Student: A lone glutamate stands out in this largely hydrophobic, helical site on a DUF2507 domain-containing protein from Bacillus.

The target sequence is: MQRKRGIFVKTEKTLLLDELTVSAFAVELLRHDLLDEILGKEKDFILYCAGKRIADKYPLYSIEEMVQFFNSAGWGILQLEKEKNDELQFSLTGSLITFRLQQKATFQLEAGFLAAQIQRQKKLIAECHEQTNNRREKVTFTVRWDIKDSVENNL

The starting minibinder is: RRRRRRRSRKRRRRIAKILERAEELLAALEEAFKRNGSPFLRIIISVIRFIIATLRDIIDEES

Folding the sequences together gives this model.
Amino acid sequence: MQRKRGIFVKTEKTLLLDELTVSAFAVELLRHDLLDEILGKEKDFILYCAGKRIADKYPLYSIEEMVQFFNSAGWGILQLEKEKNDELQFSLTGSLITFRLQQKATFQLEAGFLAAQIQRQKKLIAECHEQTNNRREKVTFTVRWDIKDSVENNL
Amino acid sequence: RRRRRRRSRKRRRRIAKILERAEELLAALEEAFKRNGSPFLRIIISVIRFIIATLRDIIDEES
Repeated sequence: MQRKRGIFVKTEKTLLLDELTVSAFAVELLRHDLLDEILGKEKDFILYCAGKRIADKYPLYSIEEMVQFFNSAGWGILQLEKEKNDELQFSLTGSLITFRLQQKATFQLEAGFLAAQIQRQKKLIAECHEQTNNRREKVTFTVRWDIKDSVENNL
Repeated sequence: RRRRRRRSRKRRRRIAKILERAEELLAALEEAFKRNGSPFLRIIISVIRFIIATLRDIIDEES
């Protein structure tokens, strides 16, 4: 029995991001294979800077917005695990994350994104370090800032 | 420190070379897109353009 749902055809070339899908292979071909060839030994540094650039294009003003962005971007399940006076710790999990960890993928793009978003929210210079854990199938991001940096230096 | 300055100059040189290669790649991809554009090639071009913009920002900040 053939399903009666017809092909939904848009008469205009209107492409909504929520309707665009790609395979995990296509994404990893870009992020891991192609970018590794182009960026070489500077890949982690450049991707960290690119992550900060993405954060400038999509400024976020709360941790909840950052979690929602990760879901919408397909970057995985971001969760705040710990908050200290000079530090936030996030975990990143999900089936795509498990796969990327097996491929030894870098998470510096996400790290740069988080650093820039937290820097905006805290108004202090912030940096982010990633730590991968294949056994726990997660990435830990530690965003730190220097409390001694004055608000004037950041404004 | 002098070590950080020396590492910064080496990194700048490598990034400048990466930028040159990325610009050459973009030109080739745009030509390929004119002949046989596909949604996947459009995505690749968009990503390469974003990377080029990032590389230019890095170089400008270090100049």

How does the binder sit?

Tutor: Its first helix lies against the target's Glu42, Phe45 and Ile38, and its second against Ile46, Ala50 and Arg53. All structures and outcomes here are computed, with no measured affinity behind them. Mutations are always in the binder, and we compare each variant with the incumbent, the best design so far.

Student: Take Arg14Ser with Leu55Met. Arg14 forms a salt bridge with target Glu42, and Leu55 rests on target Ile46.

Tutor: The pair is predicted to boost binding and becomes the incumbent. Ser14 hydrogen-bonds to Glu42, Met55 reaches target Leu39 as well as Ile46, and binder Ile15 adds contacts with Glu42 and Ile46. A shorter side chain and a more flexible one may let the helices settle closer.

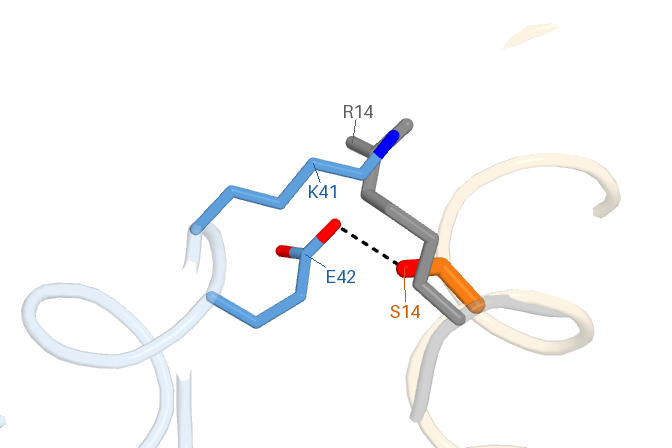
Arg14Ser is shown beside target Lys41 and Glu42, with the old side chain gray, the new one orange and target residues blue. Throughout, dashed lines are the polar contacts of just the one model drawn; some don't hold up in repeat predictions, and the text doesn't count them.

Student: What about Ile44Ala and Ile48Val? The isoleucines lie against target Leu30 and Leu34, respectively.

Tutor: Predicted binding hardly moves, so the incumbent stays. Both smaller residues only graze their partners, while binder Val47 picks up target Leu35. This edge of the interface seems forgiving.

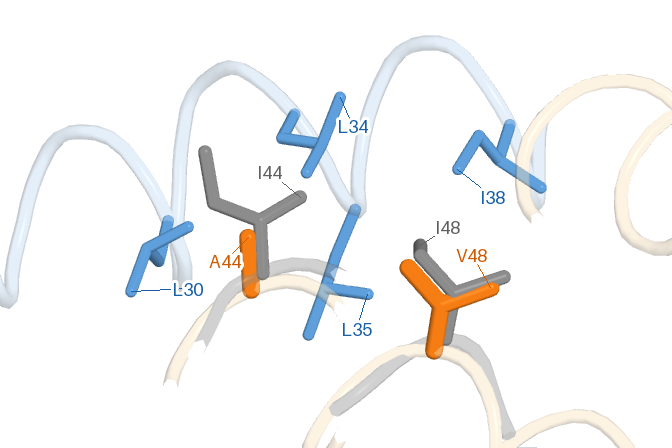
Ile48Val and Ile44Ala appear with target Leu30, Leu34, Leu35 and Ile38.

Student: And Arg21Phe with Asp57Ser? Arg21 has no lasting contact, while Asp57 pairs with target Arg53.

Tutor: They are predicted to leave binding about level and are not kept. The salt bridge goes, but Phe21 meets target Ile38 and binder Thr54 hydrogen-bonds to Arg53, which may compensate.

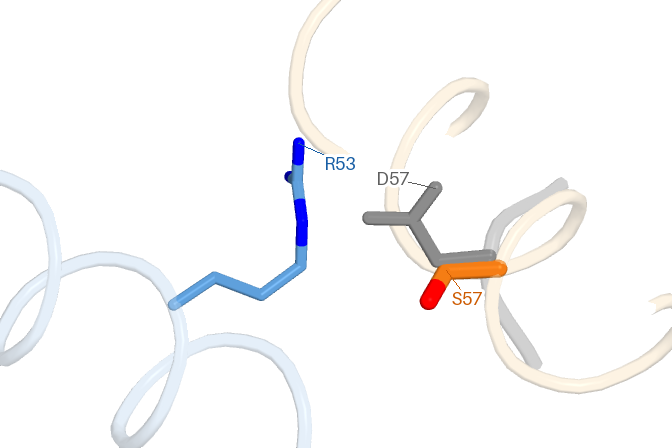
Asp57Ser is drawn with target Arg53.

Student: Next come Ile15Arg, Arg21Leu and Glu62Lys. Of the old residues, only Ile15 has steady contacts, with target Glu42, Phe45 and Ile46.

Tutor: This variant is predicted to diminish binding sharply, and it cannot be placed reliably on the target. A charge forced against Phe45 and Ile46 is the likeliest cause, though three things change at once.

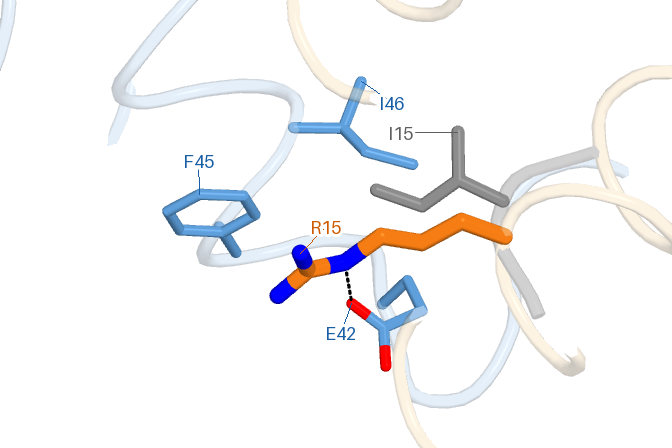
Ile15Arg is shown with target Glu42, Phe45 and Ile46.

Student: How about Thr54Val, Asp57Glu and Glu62Leu? Thr54 sits on target Cys49 and Ala50, Asp57 bridges to Arg53, and Glu62 has no regular partner.

Tutor: Together they are predicted to boost binding, giving a new incumbent. The mutated positions keep the same partners, and binder Ile44 loses target Leu30, so the contacts don't explain the gain. Perhaps valine suits a nonpolar spot better than the similarly shaped threonine, and glutamate favors a helix more than aspartate does.

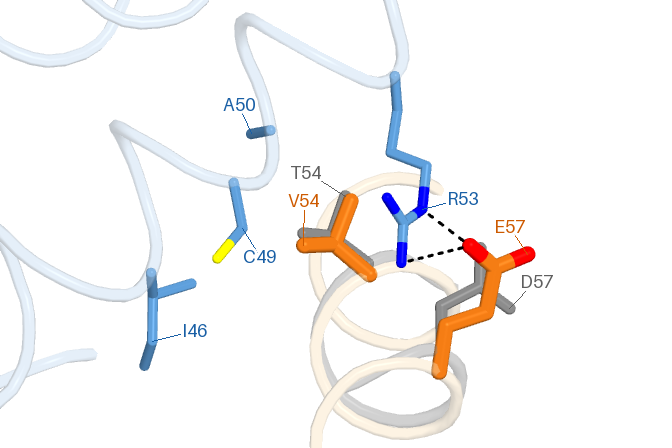
Thr54Val and Asp57Glu appear with target Ile46, Cys49, Ala50 and Arg53.

Student: Consider Arg21Lys, Val47Thr and Ile48Val. Arg21 is unengaged, Val47 grazes target Leu35, and Ile48 now rests on Ile38.

Tutor: No real change in binding is predicted, and the incumbent holds. Lys21 stays free, Thr47 still grazes Leu35, and Val48 only brushes Leu34 and Ile38. Binder Ile51 gains Leu35, possibly making up the difference.

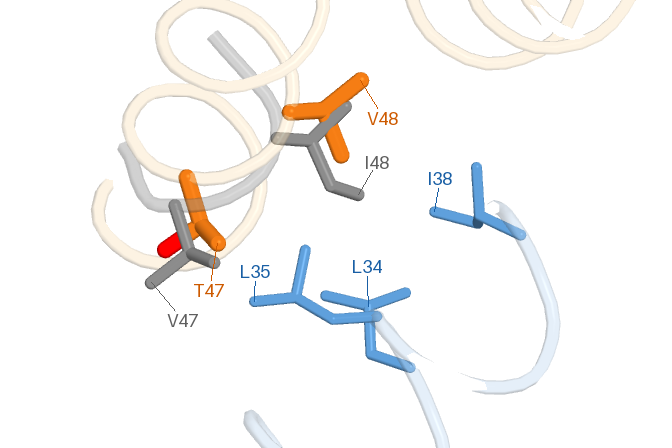
Ile48Val and Val47Thr are drawn with target Leu34, Leu35 and Ile38.

Student: What if Arg21Lys comes with Ile43Met? Neither old residue touches the target consistently.

Tutor: Binding is predicted to stay much the same, so neither is adopted. Lys21 finds no partner, and Met43 skims target Val22 and Leu30, probably too lightly to matter.

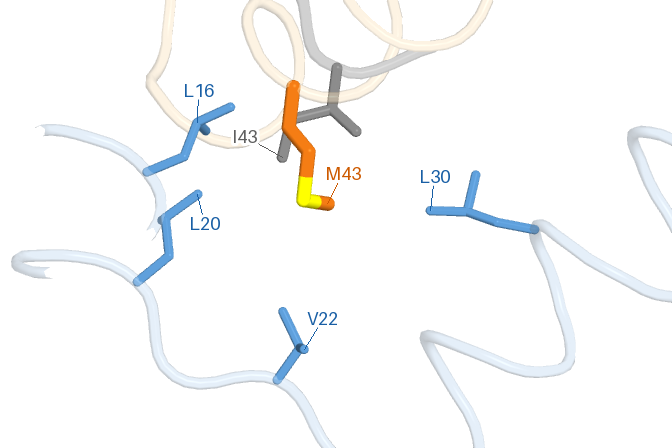
Ile43Met is shown with target Leu16, Leu20, Val22 and Leu30.

Student: Now Ser14Tyr, Ala22Leu and Ile51Leu. Ser14 hydrogen-bonds to target Glu42, Ala22 brushes Ile38, and Ile51 nestles against Leu39 and Ile46.

Tutor: These are predicted to diminish binding greatly. Tyr14 hydrogen-bonds to the target backbone at Leu39 and Lys41, and Leu22 presses on Ile38, but Leu51 merely grazes Leu35. Binder Leu25 and Ile48 lose Ile38, and Ile18 loses Glu42. The added bulk may push the helices out of place.

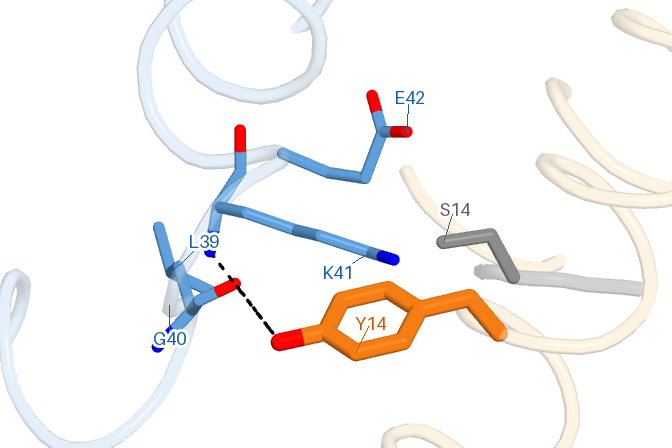
Ser14Tyr appears with target Leu39, Gly40, Lys41 and Glu42.

Student: What of Ile18Glu, Phe50Val and Glu57Asp? Ile18 touches target Leu39 and Glu42, Phe50 covers Ala50, Arg53 and Ile54, and Glu57 pairs with Arg53.

Tutor: The set is predicted to diminish binding severely. Glu18 hydrogen-bonds to the target backbone from Gly40 to Glu42, and Asp57 keeps the salt bridge. However, Val50 loses steady contact, and binder Ile48 and Ile51 let go of Ile38 and Ile46. New polar bonds apparently cannot repay the lost hydrophobic packing.

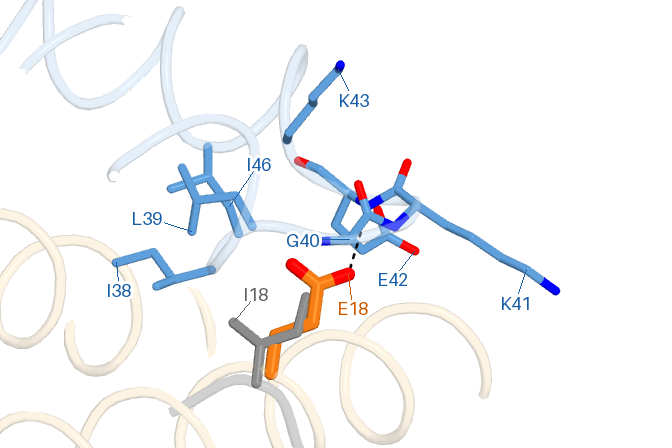
Ile18Glu is drawn with target residues Ile38 through Lys43, and Ile46.

Student: And Ile15Val, Leu25Val and Val47Thr? Ile15 spans target Glu42, Phe45 and Ile46, Leu25 meets Ile38, and Val47 skims Leu35.

Tutor: Predicted binding is essentially unchanged, so the incumbent remains. Val15 keeps only Glu42 and Val25 loses its partner, but Thr47 settles on Leu35. Binder Ile18, Phe40 and Ile44 gain target Ile46, Leu29 and Leu34, respectively, which may offset the trimming.

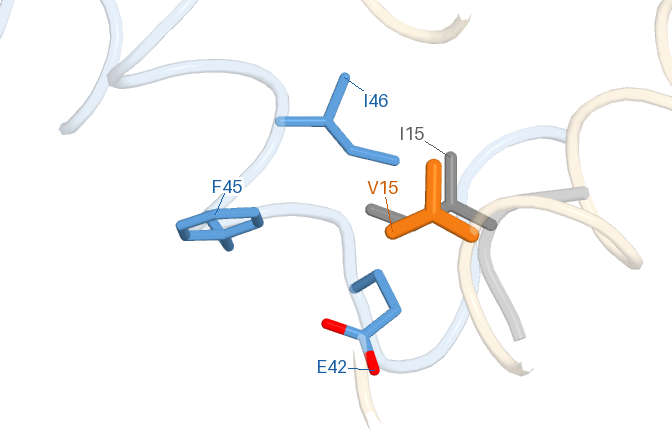
Ile15Val is shown with target Glu42, Phe45 and Ile46.

Student: Suppose Ile15Val comes with Arg11His. Ile15 has those same partners, and Arg11 bridges to target Glu42 while lying on Phe45.

Tutor: That is predicted to diminish binding. Val15 retains all of Ile15's partners here, and His11 still touches Phe45, but the salt bridge becomes a hydrogen bond. Since Val15 is tolerated in the previous variant, suspicion falls on the lost charge.

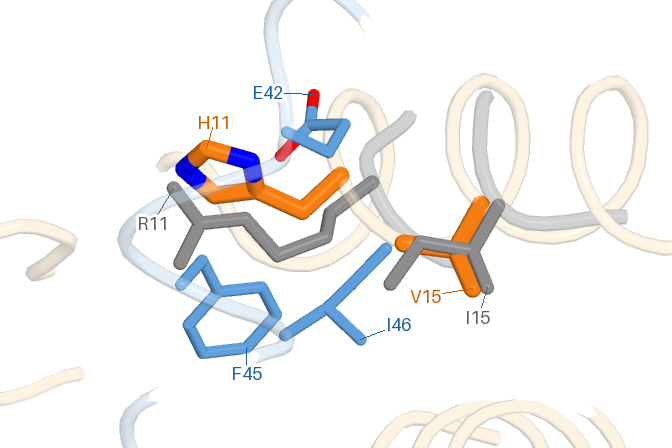
Ile15Val and Arg11His appear with target Glu42, Phe45 and Ile46.

Student: What about Arg11Tyr and Phe50Pro? Arg11 holds target Glu42 and Phe45, and Phe50 covers Ala50, Arg53 and Ile54.

Tutor: They are predicted to diminish binding by a wide margin. Tyr11 touches Glu42 without a salt bridge, Pro50 only grazes Arg53, and binder Ile51 loses Ile46. Besides removing the aromatic ring, proline probably distorts the second helix.

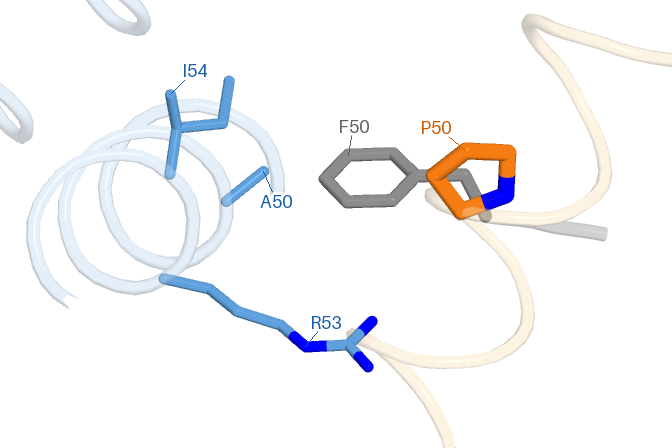
Phe50Pro is drawn with target Ala50, Arg53 and Ile54.

Student: Then Ile18Val and Ile51Arg? Both isoleucines touch target Leu39, with Ile18 also on Glu42 and Ile51 on Ile46.

Tutor: The combination is predicted to diminish binding drastically, and no dependable bound arrangement emerges. Burying arginine among hydrophobic side chains is probably costly, although shortening Ile18 may contribute.

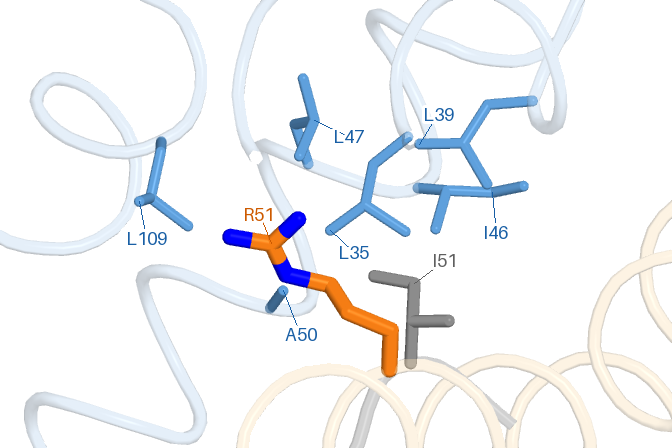
Ile51Arg is shown with target Leu35, Leu39, Ile46, Leu47, Ala50 and Leu109.

Student: How do Val54Tyr and Glu57Gln fare? Val54 sits on target Cys49 and Ala50, and Glu57 bridges to Arg53.

Tutor: They are predicted to diminish binding steeply. Tyr54 trades Cys49 for Arg53, binder Phe50 loses target Ala50, and Gln57 offers Arg53 a hydrogen bond instead. An earlier variant tolerates losing this salt bridge, so crowding by tyrosine is the stronger suspect.

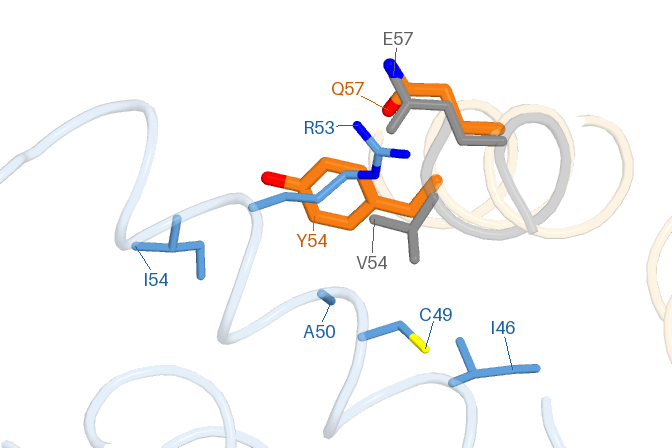
Val54Tyr and Glu57Gln appear with target Ile46, Cys49, Ala50, Arg53 and Ile54.

Student: Take Ile44Tyr, Ile51Leu and Val54Ile. Ile44 brushes target Leu34, Ile51 rests on Leu39 and Ile46, and Val54 on Cys49 and Ala50.

Tutor: This trio is predicted to diminish binding. Tyr44 gains target Leu30 and Ile54 adds Arg53, yet Leu51 only skims Leu35, Leu39 and Ile46. Both variants carrying Leu51 pack loosely there, suggesting that isoleucine's shape matters, though neither isolates it.

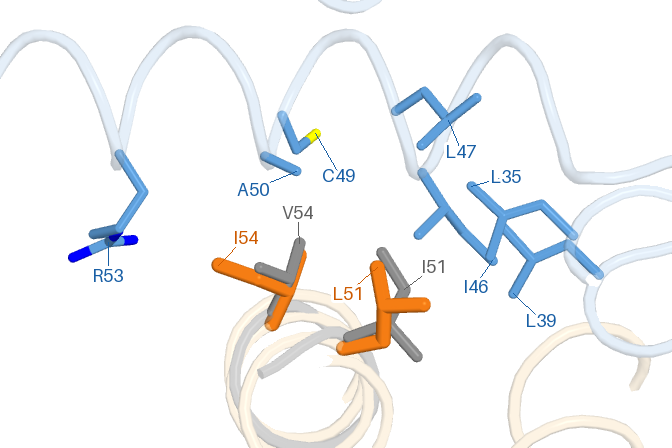
Val54Ile and Ile51Leu are drawn with target Leu35, Leu39, Ile46, Cys49, Ala50 and Arg53.

Student: And Leu25Val with Val47Thr? Leu25 touches target Ile38, and Val47 grazes Leu35.

Tutor: Binding is predicted to hold roughly steady, and the incumbent stands. Val25 loses Ile38 while Thr47 lies against Leu30 and Leu35, perhaps an even trade.

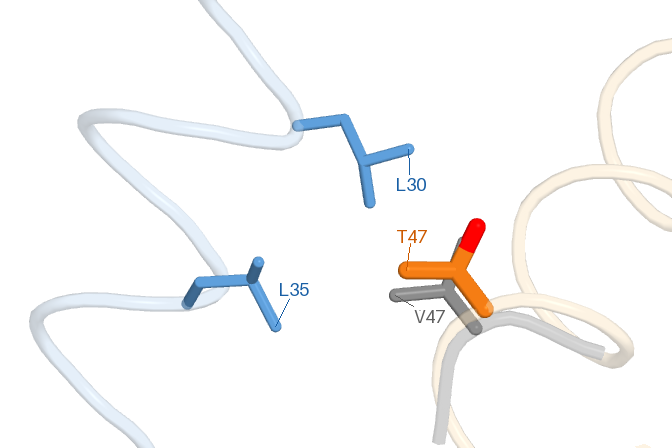
Val47Thr is shown with target Leu30 and Leu35.

Student: Which design comes out best?

Tutor: The one carrying Arg14Ser, Leu55Met, Thr54Val, Asp57Glu and Glu62Leu. It is predicted to boost binding greatly over the start, and its interface is modelled with confidence.

Its sequence is: RRRRRRRSRKRRRSIAKILERAEELLAALEEAFKRNGSPFLRIIISVIRFIIAVMREIIDELS

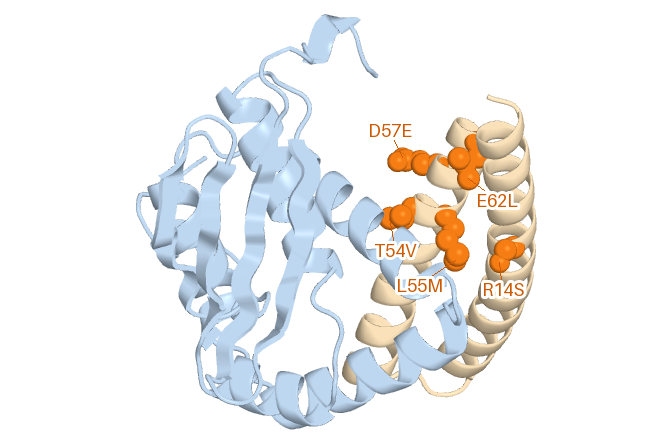
The final complex shows the target in pale blue and the binder in pale orange, with side chains that differ from the start as orange spheres.

Student: So what does this target want from a binder?

Tutor: The predictions favor a hydrophobic core, with binder Ile15, Ile18, Ile51, Met55 and Ile58 covering target Leu39, Phe45 and Ile46. They favor a large ring at binder position 50, over target Ala50, Arg53 and Ile54, and a compact valine at 54, against Cys49 and Ala50. At the rim, Arg11 and a small, polar Ser14 suit target Glu42, while Glu57 suits Arg53, though that bridge seems less essential. Binder positions 21, 25, 43, 44, 47 and 48 tolerate some change.

Because the mutations come in groups, the cautions are inferences: avoid charges at binder positions 15, 18 and 51, leucine at 51, bulky rings at 14 and 54, losing the positive charge at 11, and a small residue or proline at 50.